# Shaping a helical minibinder against a Methanobrevibacter HEPN protein

A phenylalanine sits amid the helices of our site, with acidic residues clustered to one side and an arginine nearby. It belongs to our target, a HEPN domain-containing protein from Methanobrevibacter, and facing it is a minibinder of 63 residues.

Target sequence: MFTKLIYENKEDLIPDSCDDRCINSTIINRSYYSAYSYSSLWLNNKYNFKVKKSWDFINDNEQYKSEHRQVIDELKYKKQFTCSNKLMECKRIRNIADYEMFHDITDKDVENCFKNMEYIIKKLKLEL

Starting binder: NSREIMARALRNFARFAEGSDDALEMAREAMRTAREARKEGLSSSELRELAQLQMAIIIKKIQ

Predicted structure:
Amino acid sequence: MFTKLIYENKEDLIPDSCDDRCINSTIINRSYYSAYSYSSLWLNNKYNFKVKKSWDFINDNEQYKSEHRQVIDELKYKKQFTCSNKLMECKRIRNIADYEMFHDITDKDVENCFKNMEYIIKKLKLEL
Amino acid sequence: NSREIMARALRNFARFAEGSDDALEMAREAMRTAREARKEGLSSSELRELAQLQMAIIIKKIQ
């Protein structure tokens, strides 16, 4: 699969998809981070919500939850179910783009992540 | 040179984005213009920078 393409590593055989993955991955990363940051700020401004740090989970004897997951869950708790689901979808593909370097990142993945970002920002903007 | 290629690609994208209200079309145009710049000779790091600048334009427009 992608390992084979990298292994062949000949200039004529290096596929456009490696460069395409770079472009697509960058757009996905910026889309996700924008939606996440906006959601985090919206939760803080409207509800004074702040993510809990690793040490606080230990001190409170609670099961650990990442900062990104806390934001996704808090949107759900605030009845922003669609925004929460869309942010989670974007997070999943951003994780694949960052950590599964041999997994294909398609133009459809980019389009979906980007549309989810636009939806989240516009929806929460109306709920100010 | 690569600086001229990047500047032209970004200018063309910015002009498109200024006239667009469709997120899907903006995402497609960002991918298209970056790929065209790649064919003109931009490196992977330059393509990453171009995509980041394109996204900055889009995000500012949405927010």

That phenylalanine is the target's Phe114, and the binder meets it with helices 2 and 3. Every structure and every change in binding here comes from computation, with no measurement behind it. Each design carries substitutions in the binder and is compared with the template, the best design so far.

## 1. M31A+M55F

With M31A+M55F, computed binding goes down sharply. In the template, binder Met31 on helix 2 touches target Asp107 and Val110, while Met55 on helix 3 lies against target Arg30, Ser31, Phe114 and Met117. The new complex cannot be modelled reliably. Alanine may leave a gap and phenylalanine may crowd its neighbours, but we cannot separate the effects.

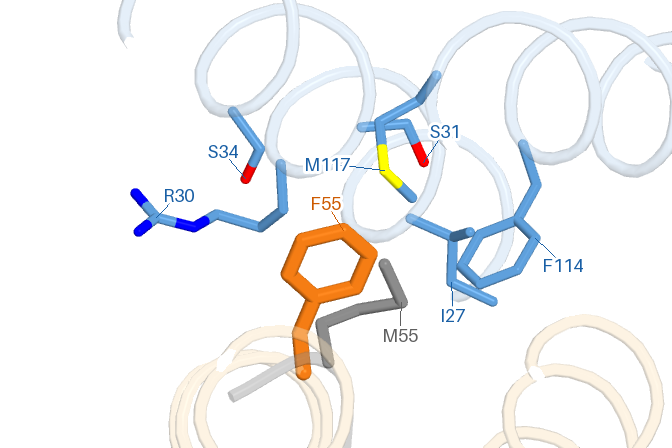
M55F with target residues including Arg30, Phe114 and Met117, the old side chain in gray, the new in orange and the target's in blue. Each close-up shows one of several predicted models, with close polar atoms joined by dashes; only those that persist from model to model count as bonds in the text.

## 2. D21M+Q52G

Computed binding goes far down for D21M+Q52G. The binder's loop residue Asp21 only grazes target Glu118, whereas Gln52 rests on target Arg30. Glycine removes that side chain and could loosen helix 3, although either substitution may be responsible. No dependable placement emerges.

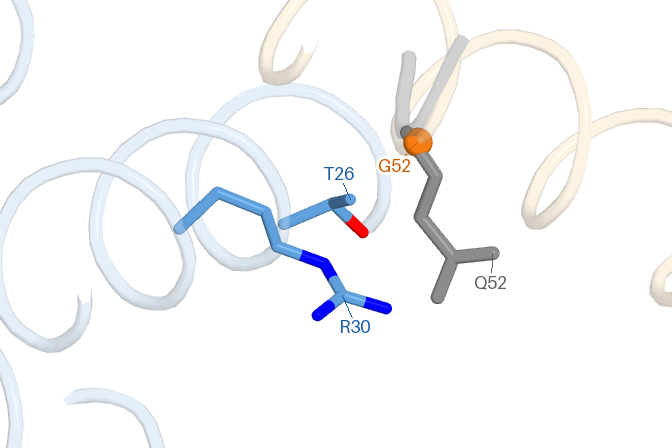
Q52G laid onto the template's pose, with target Thr26 and Arg30.

## 3. A34L

A34L sends computed binding steeply down. Binder Ala34, on helix 2, sits against target Ile23. Leucine is chemically suited to such a partner, yet the binder's position becomes uncertain, which suggests there is little room.

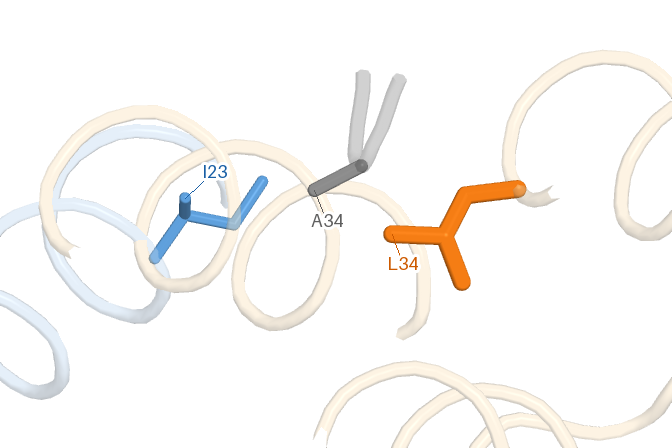
A34L laid onto the template's pose, beside target Ile23.

## 4. A51F

For A51F, computed binding goes down by a wide margin. Binder Ala51 presents just a methyl group from helix 3 to target Thr26. A ring there may hold the helices apart, though the model is too uncertain to show it.

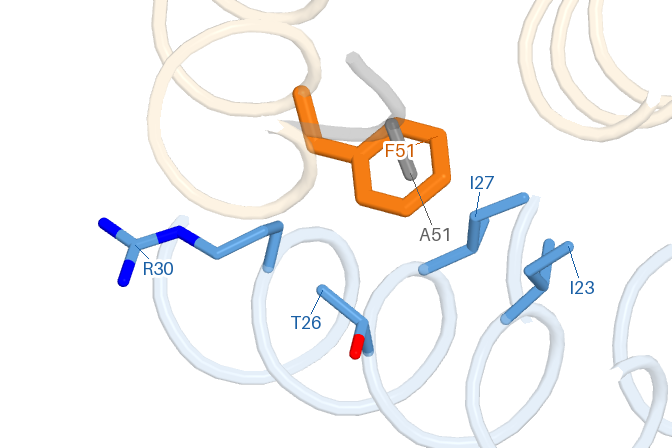
A51F with target Ile23, Thr26, Ile27 and Arg30.

## 5. A34K+R38L

A34K+R38L takes computed binding a long way down, leaving no trustworthy complex. A long, charged lysine replaces the alanine facing target Ile23. Meanwhile, binder Arg38 touches target Asp19 and forms a salt bridge with Asp20, a charge pairing that leucine cannot make. Either could account for the loss.

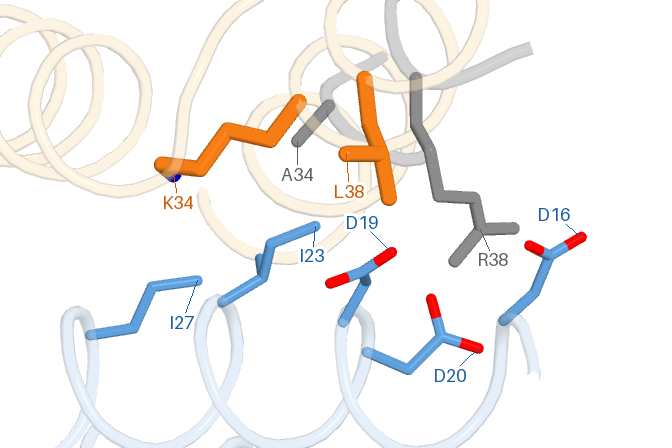
A34K+R38L with target residues including Asp19, Asp20 and Ile23.

## 6. R35N

Computed binding goes down heavily with R35N. From helix 2, binder Arg35 lies along target Asp20 and Ile23, forms salt bridges with Asp20 and Asp107, and hydrogen-bonds to Asn24. Asparagine is polar but short and neutral, so it probably cannot sustain this network. The binder has no clear placement.

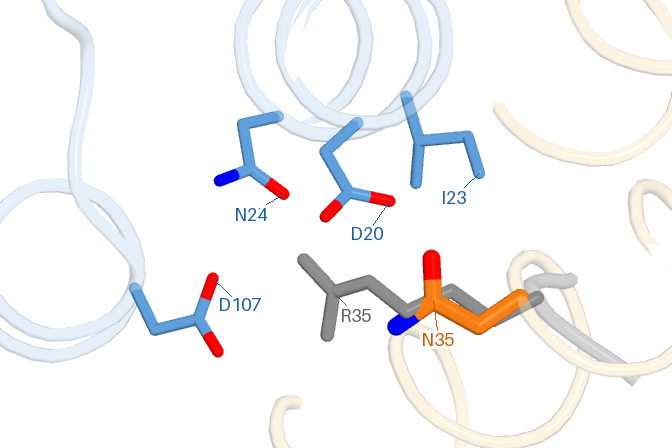
R35N laid onto the template's pose, with target Asp20, Ile23, Asn24 and Asp107.

## 7. R35S

With R35S, computed binding again goes far down, and the complex stays unresolved. Serine has neither the reach nor the charge to link target Asp20 and Asp107. A hydrogen-bonding group alone appears insufficient.

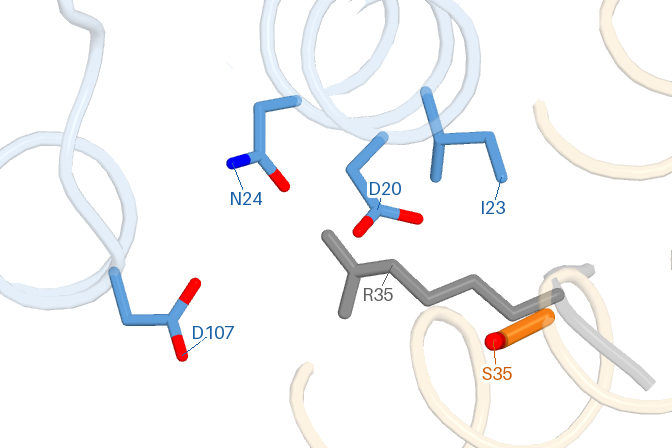
R35S with target Asp20, Ile23, Asn24 and Asp107.

## 8. M31N

M31N brings computed binding down severely, without a credible model of the complex. Asparagine puts a short, polar amide where the binder's methionine meets target Val110 and Asp107. Since this substitution stands alone, it suggests that the long, nonpolar side chain matters.

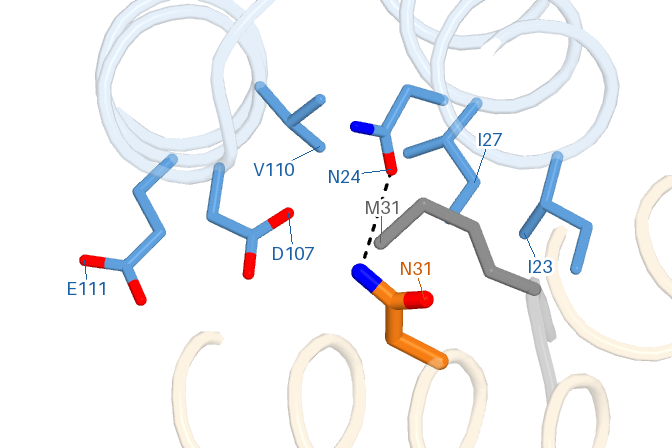
M31N with target residues including Asp107, Val110 and Glu111.

## 9. A34I

Computed binding goes down drastically for A34I, and the binder's placement is doubtful. Isoleucine branches right beside the backbone, opposite target Ile23. Every replacement tried here is larger than alanine, so crowding is a plausible common cause.

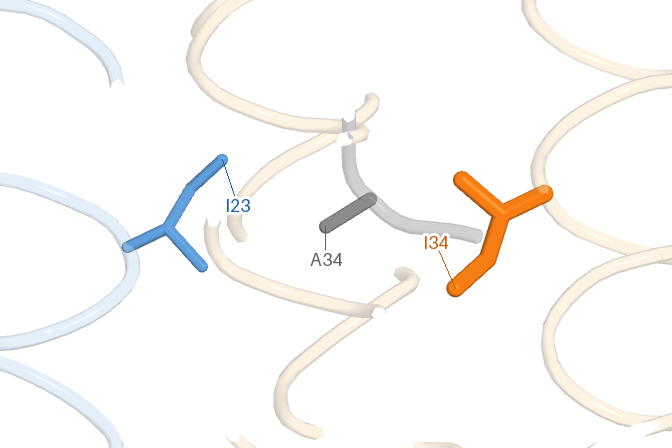
A34I laid onto the template's pose, beside target Ile23.

## 10. R35Y

With R35Y, computed binding goes clearly down. The tyrosine finds no lasting partner in place of the arginine's salt bridges, and the binder shifts. Binder Leu24 now reaches target Phe114 and Met31 reaches Thr26, but Ala23 leaves target Glu118, and Arg28 loses its contact and salt bridge with Glu111. Arg35 seems to help hold helix 2 in register.

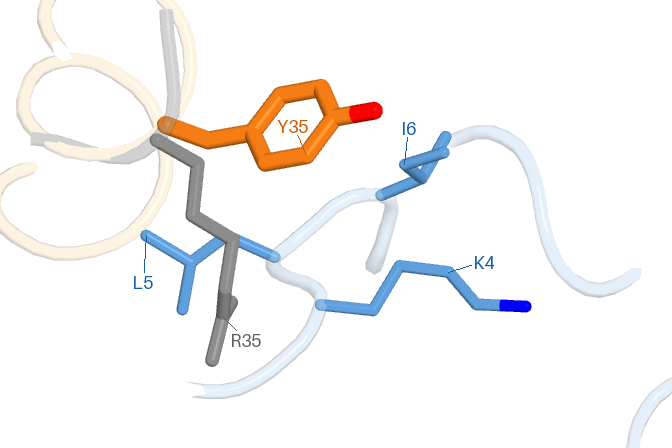
R35Y with the earlier binder laid onto the new pose, showing target Lys4, Leu5 and Ile6.

## 11. L24F+R35V

L24F+R35V drives computed binding far down, with no reliable structure to inspect. Binder Leu24, on helix 2, normally lies against target Glu111 and Lys115. Valine removes the charge at position 35, which might suffice to explain the result, so we learn little about the phenylalanine.

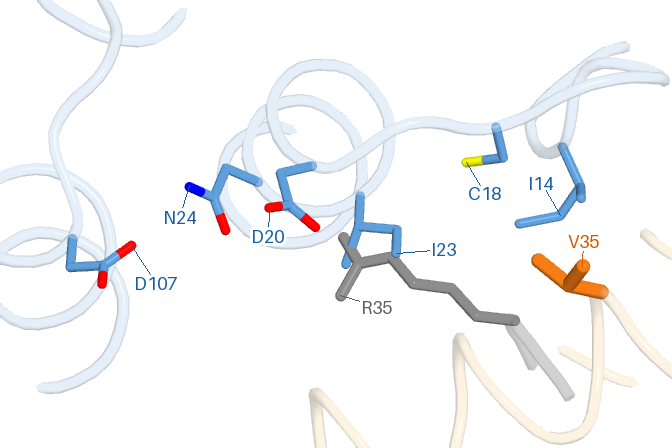
R35V with target residues including Asp20, Asn24 and Asp107.

## 12. I62L

I62L leaves computed binding about level. Near the end of helix 3, binder Ile62 touches target Glu118, Ile121 and Lys122, and leucine keeps all but Lys122. The position seems to accept either hydrophobic shape. The template retains isoleucine.

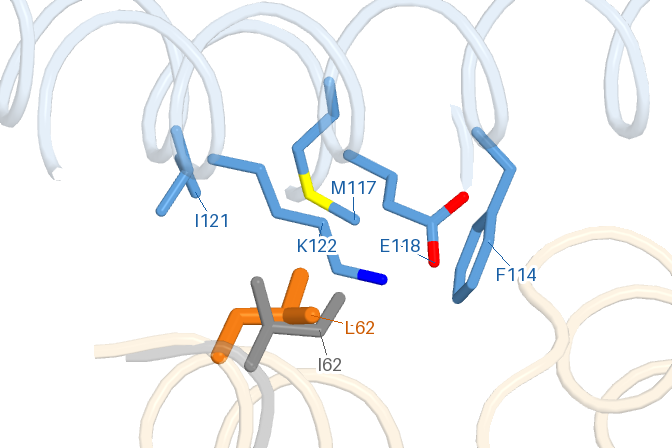
I62L with target residues including Glu118, Ile121 and Lys122.

## 13. A23R+R38E

Under A23R+R38E, computed binding goes down steeply. Arginine replaces the binder alanine beside target Glu118, which looks electrostatically reasonable, but glutamate at binder position 38 brings negative charge toward target Asp19 and Asp20. Repulsion is a plausible cause, though the paired changes and uncertain model leave this open.

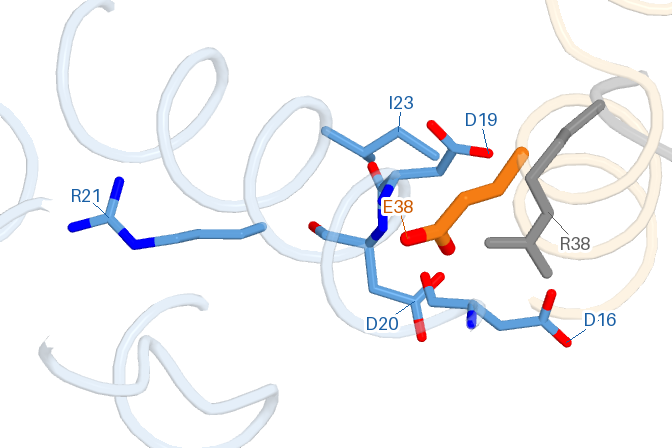
R38E laid onto the template's pose, with target residues including Asp16, Asp19 and Asp20.

## 14. L47E

Computed binding goes a long way down with L47E. Binder Leu47, on helix 3, covers target Ile23. Glutamate would press a charge against that nonpolar side chain, near the target's aspartates, which may be why no convincing complex is predicted.

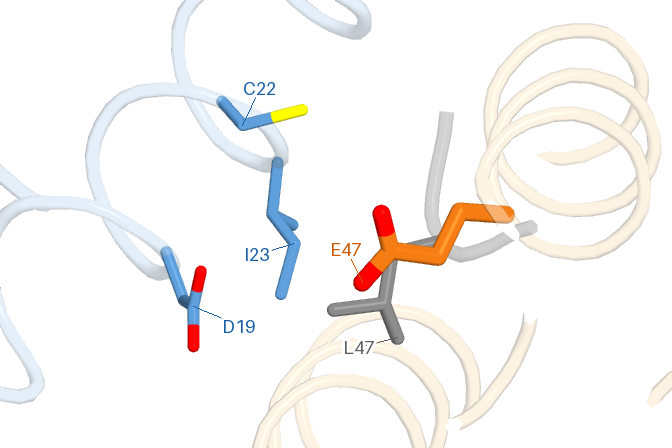
L47E laid onto the template's pose, with target Asp19, Cys22 and Ile23.

## 15. L47P

L47P also sends computed binding far down and leaves the placement unclear. Proline is uncharged, but it is shorter than leucine and can distort a helix. What both replacements probably lack is leucine's hydrophobic cover for target Ile23.

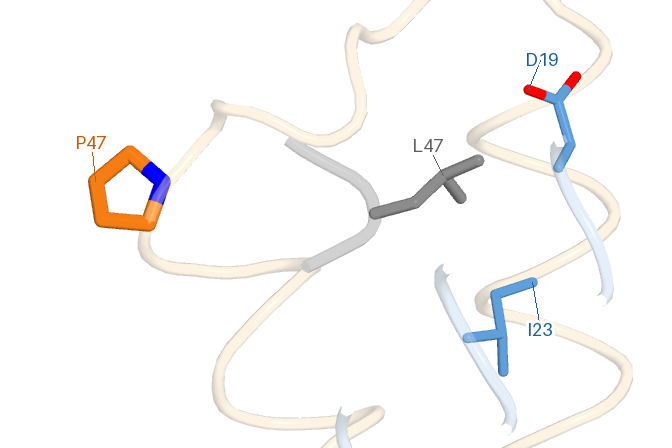
L47P laid onto the template's pose, with target Asp19 and Ile23.

## 16. A14S+A56D

With A14S+A56D, computed binding goes up. Binder position 14, on helix 1, has no consistent target contact before or after. Ala56 on helix 3 has none either, but the aspartate forms a salt bridge with target Arg30. Binder Ile62 also gains target Met117, while Met55 loses it and Arg48 leaves target Thr26. The new charge pair is the likelier explanation, though it is not tested alone. Both substitutions enter the template.

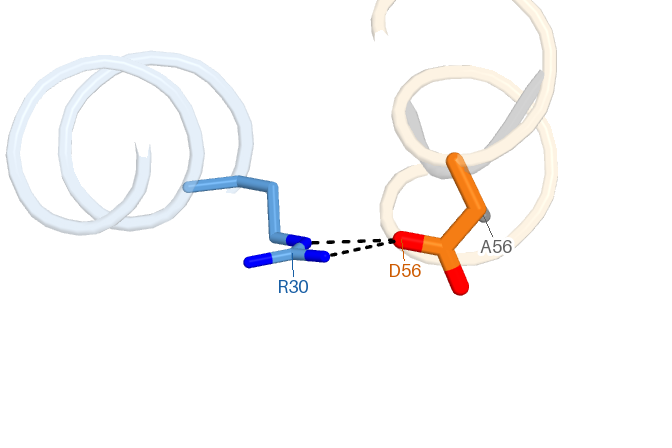
A56D with target Arg30.

## 17. Q63L

Computed binding goes up with Q63L. In the current template, the binder's terminal glutamine touches target Ile121 and makes a backbone hydrogen bond to Lys125. Leucine keeps that bond and settles against target Tyr38, whose ring plausibly suits a nonpolar partner. Elsewhere, binder Arg38 loses a salt bridge it has with target Asp19 in that template. We carry Leu63 forward.

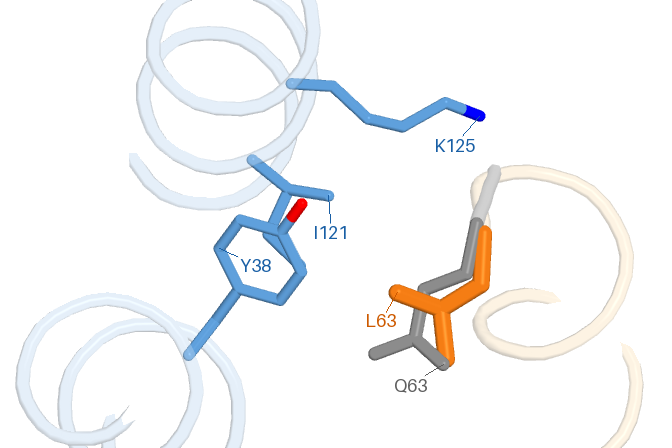
Q63L with target Tyr38, Ile121 and Lys125.

## 18. A30Y+R48W

For A30Y+R48W, computed binding goes down. Binder position 30, previously out of contact, now reaches target Ile27 and Phe114, and position 48 trades target Cys22 for Thr26, Asn29 and Arg30. The whole binder shifts. Its Ala27 gains target Glu111 and Met31 gains Ile27, but Leu24 leaves target Lys115, Ala34 leaves Ile23, and Arg38 swaps its salt bridge from Asp20 to Asp19. The rings may win their contacts at the expense of the overall fit, so the template stands.

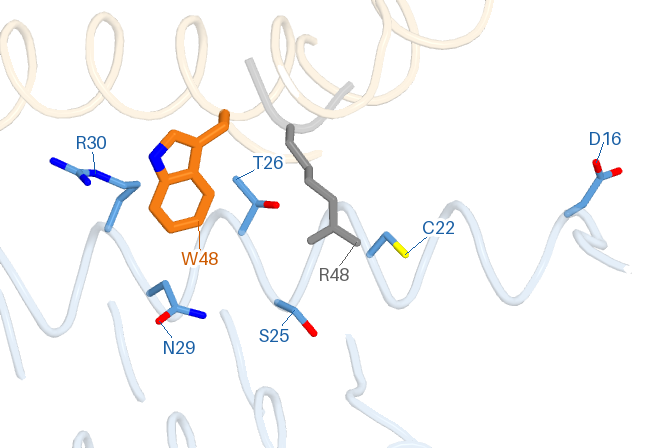
R48W with target residues including Cys22, Thr26, Asn29 and Arg30.

## 19. A23F

A23F moves computed binding up. In this template, binder Ala23 touches only target Phe114. Phenylalanine keeps that contact and extends to target Glu118 and Lys122. There appears to be room for a ring here, next to another aromatic and the carbon stems of charged side chains. The substitution is kept.

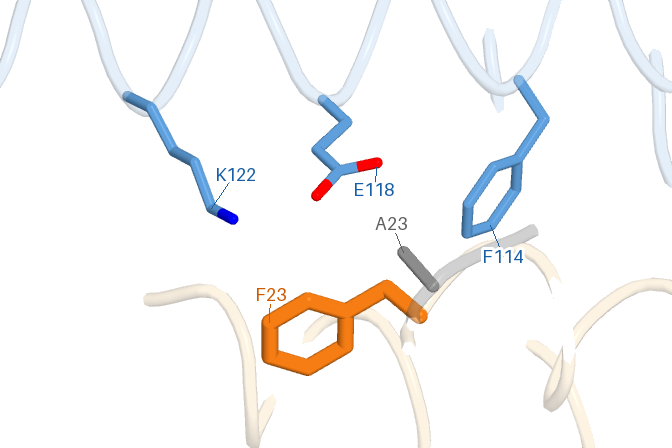
A23F with target Phe114, Glu118 and Lys122.

## What the target wants

The best design overall is A14S+A23F+A56D+Q63L. Its computed binding is far above the starting binder's, and its interface is predicted with confidence.

Final binder: NSREIMARALRNFSRFAEGSDDFLEMAREAMRTAREARKEGLSSSELRELAQLQMDIIIKKIL

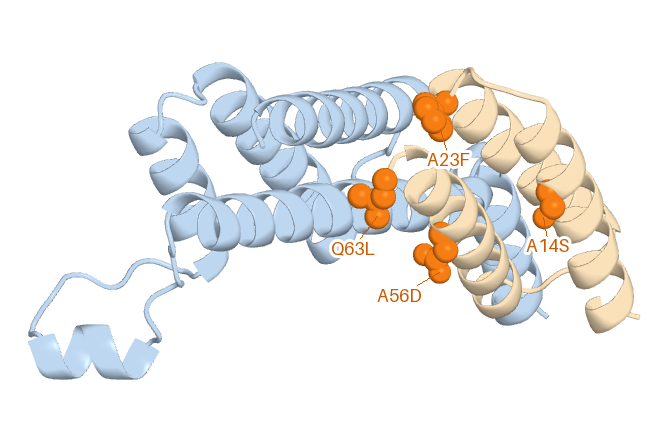
The whole final complex, with the target in pale blue, the binder in pale orange and side chains that differ from the start as orange spheres.

The predictions favor nonpolar cover for target Phe114, supplied by binder Phe23, Ala27, Met55 and Ile58, though Ala27 and Ile58 are never varied. They also favor methionine at binder position 31 against target Val110, and leucine at 47 against target Ile23. At the binder's end, position 62 takes isoleucine or leucine, and 63 does better with leucine beside target Tyr38.

Around that surface, the predictions favor complementary charge. The clearest case is binder Arg35, bridging target Asp20 and Asp107, where every replacement fares worse. Binder Arg38 pairs with target Asp20 and Asp56 with target Arg30, although both are judged only through paired substitutions. Binder Arg28, left untested, pairs with target Glu111.

The models argue against bulk at binder positions 34 and 51, where alanine fits closely against target Ile23 and Thr26. They also disfavor asparagine at 31, glutamate or proline at 47, and, less certainly, negative charge facing the target's aspartates. A large ring is favored at position 23, but the designs adding rings elsewhere unsettle the predicted fit.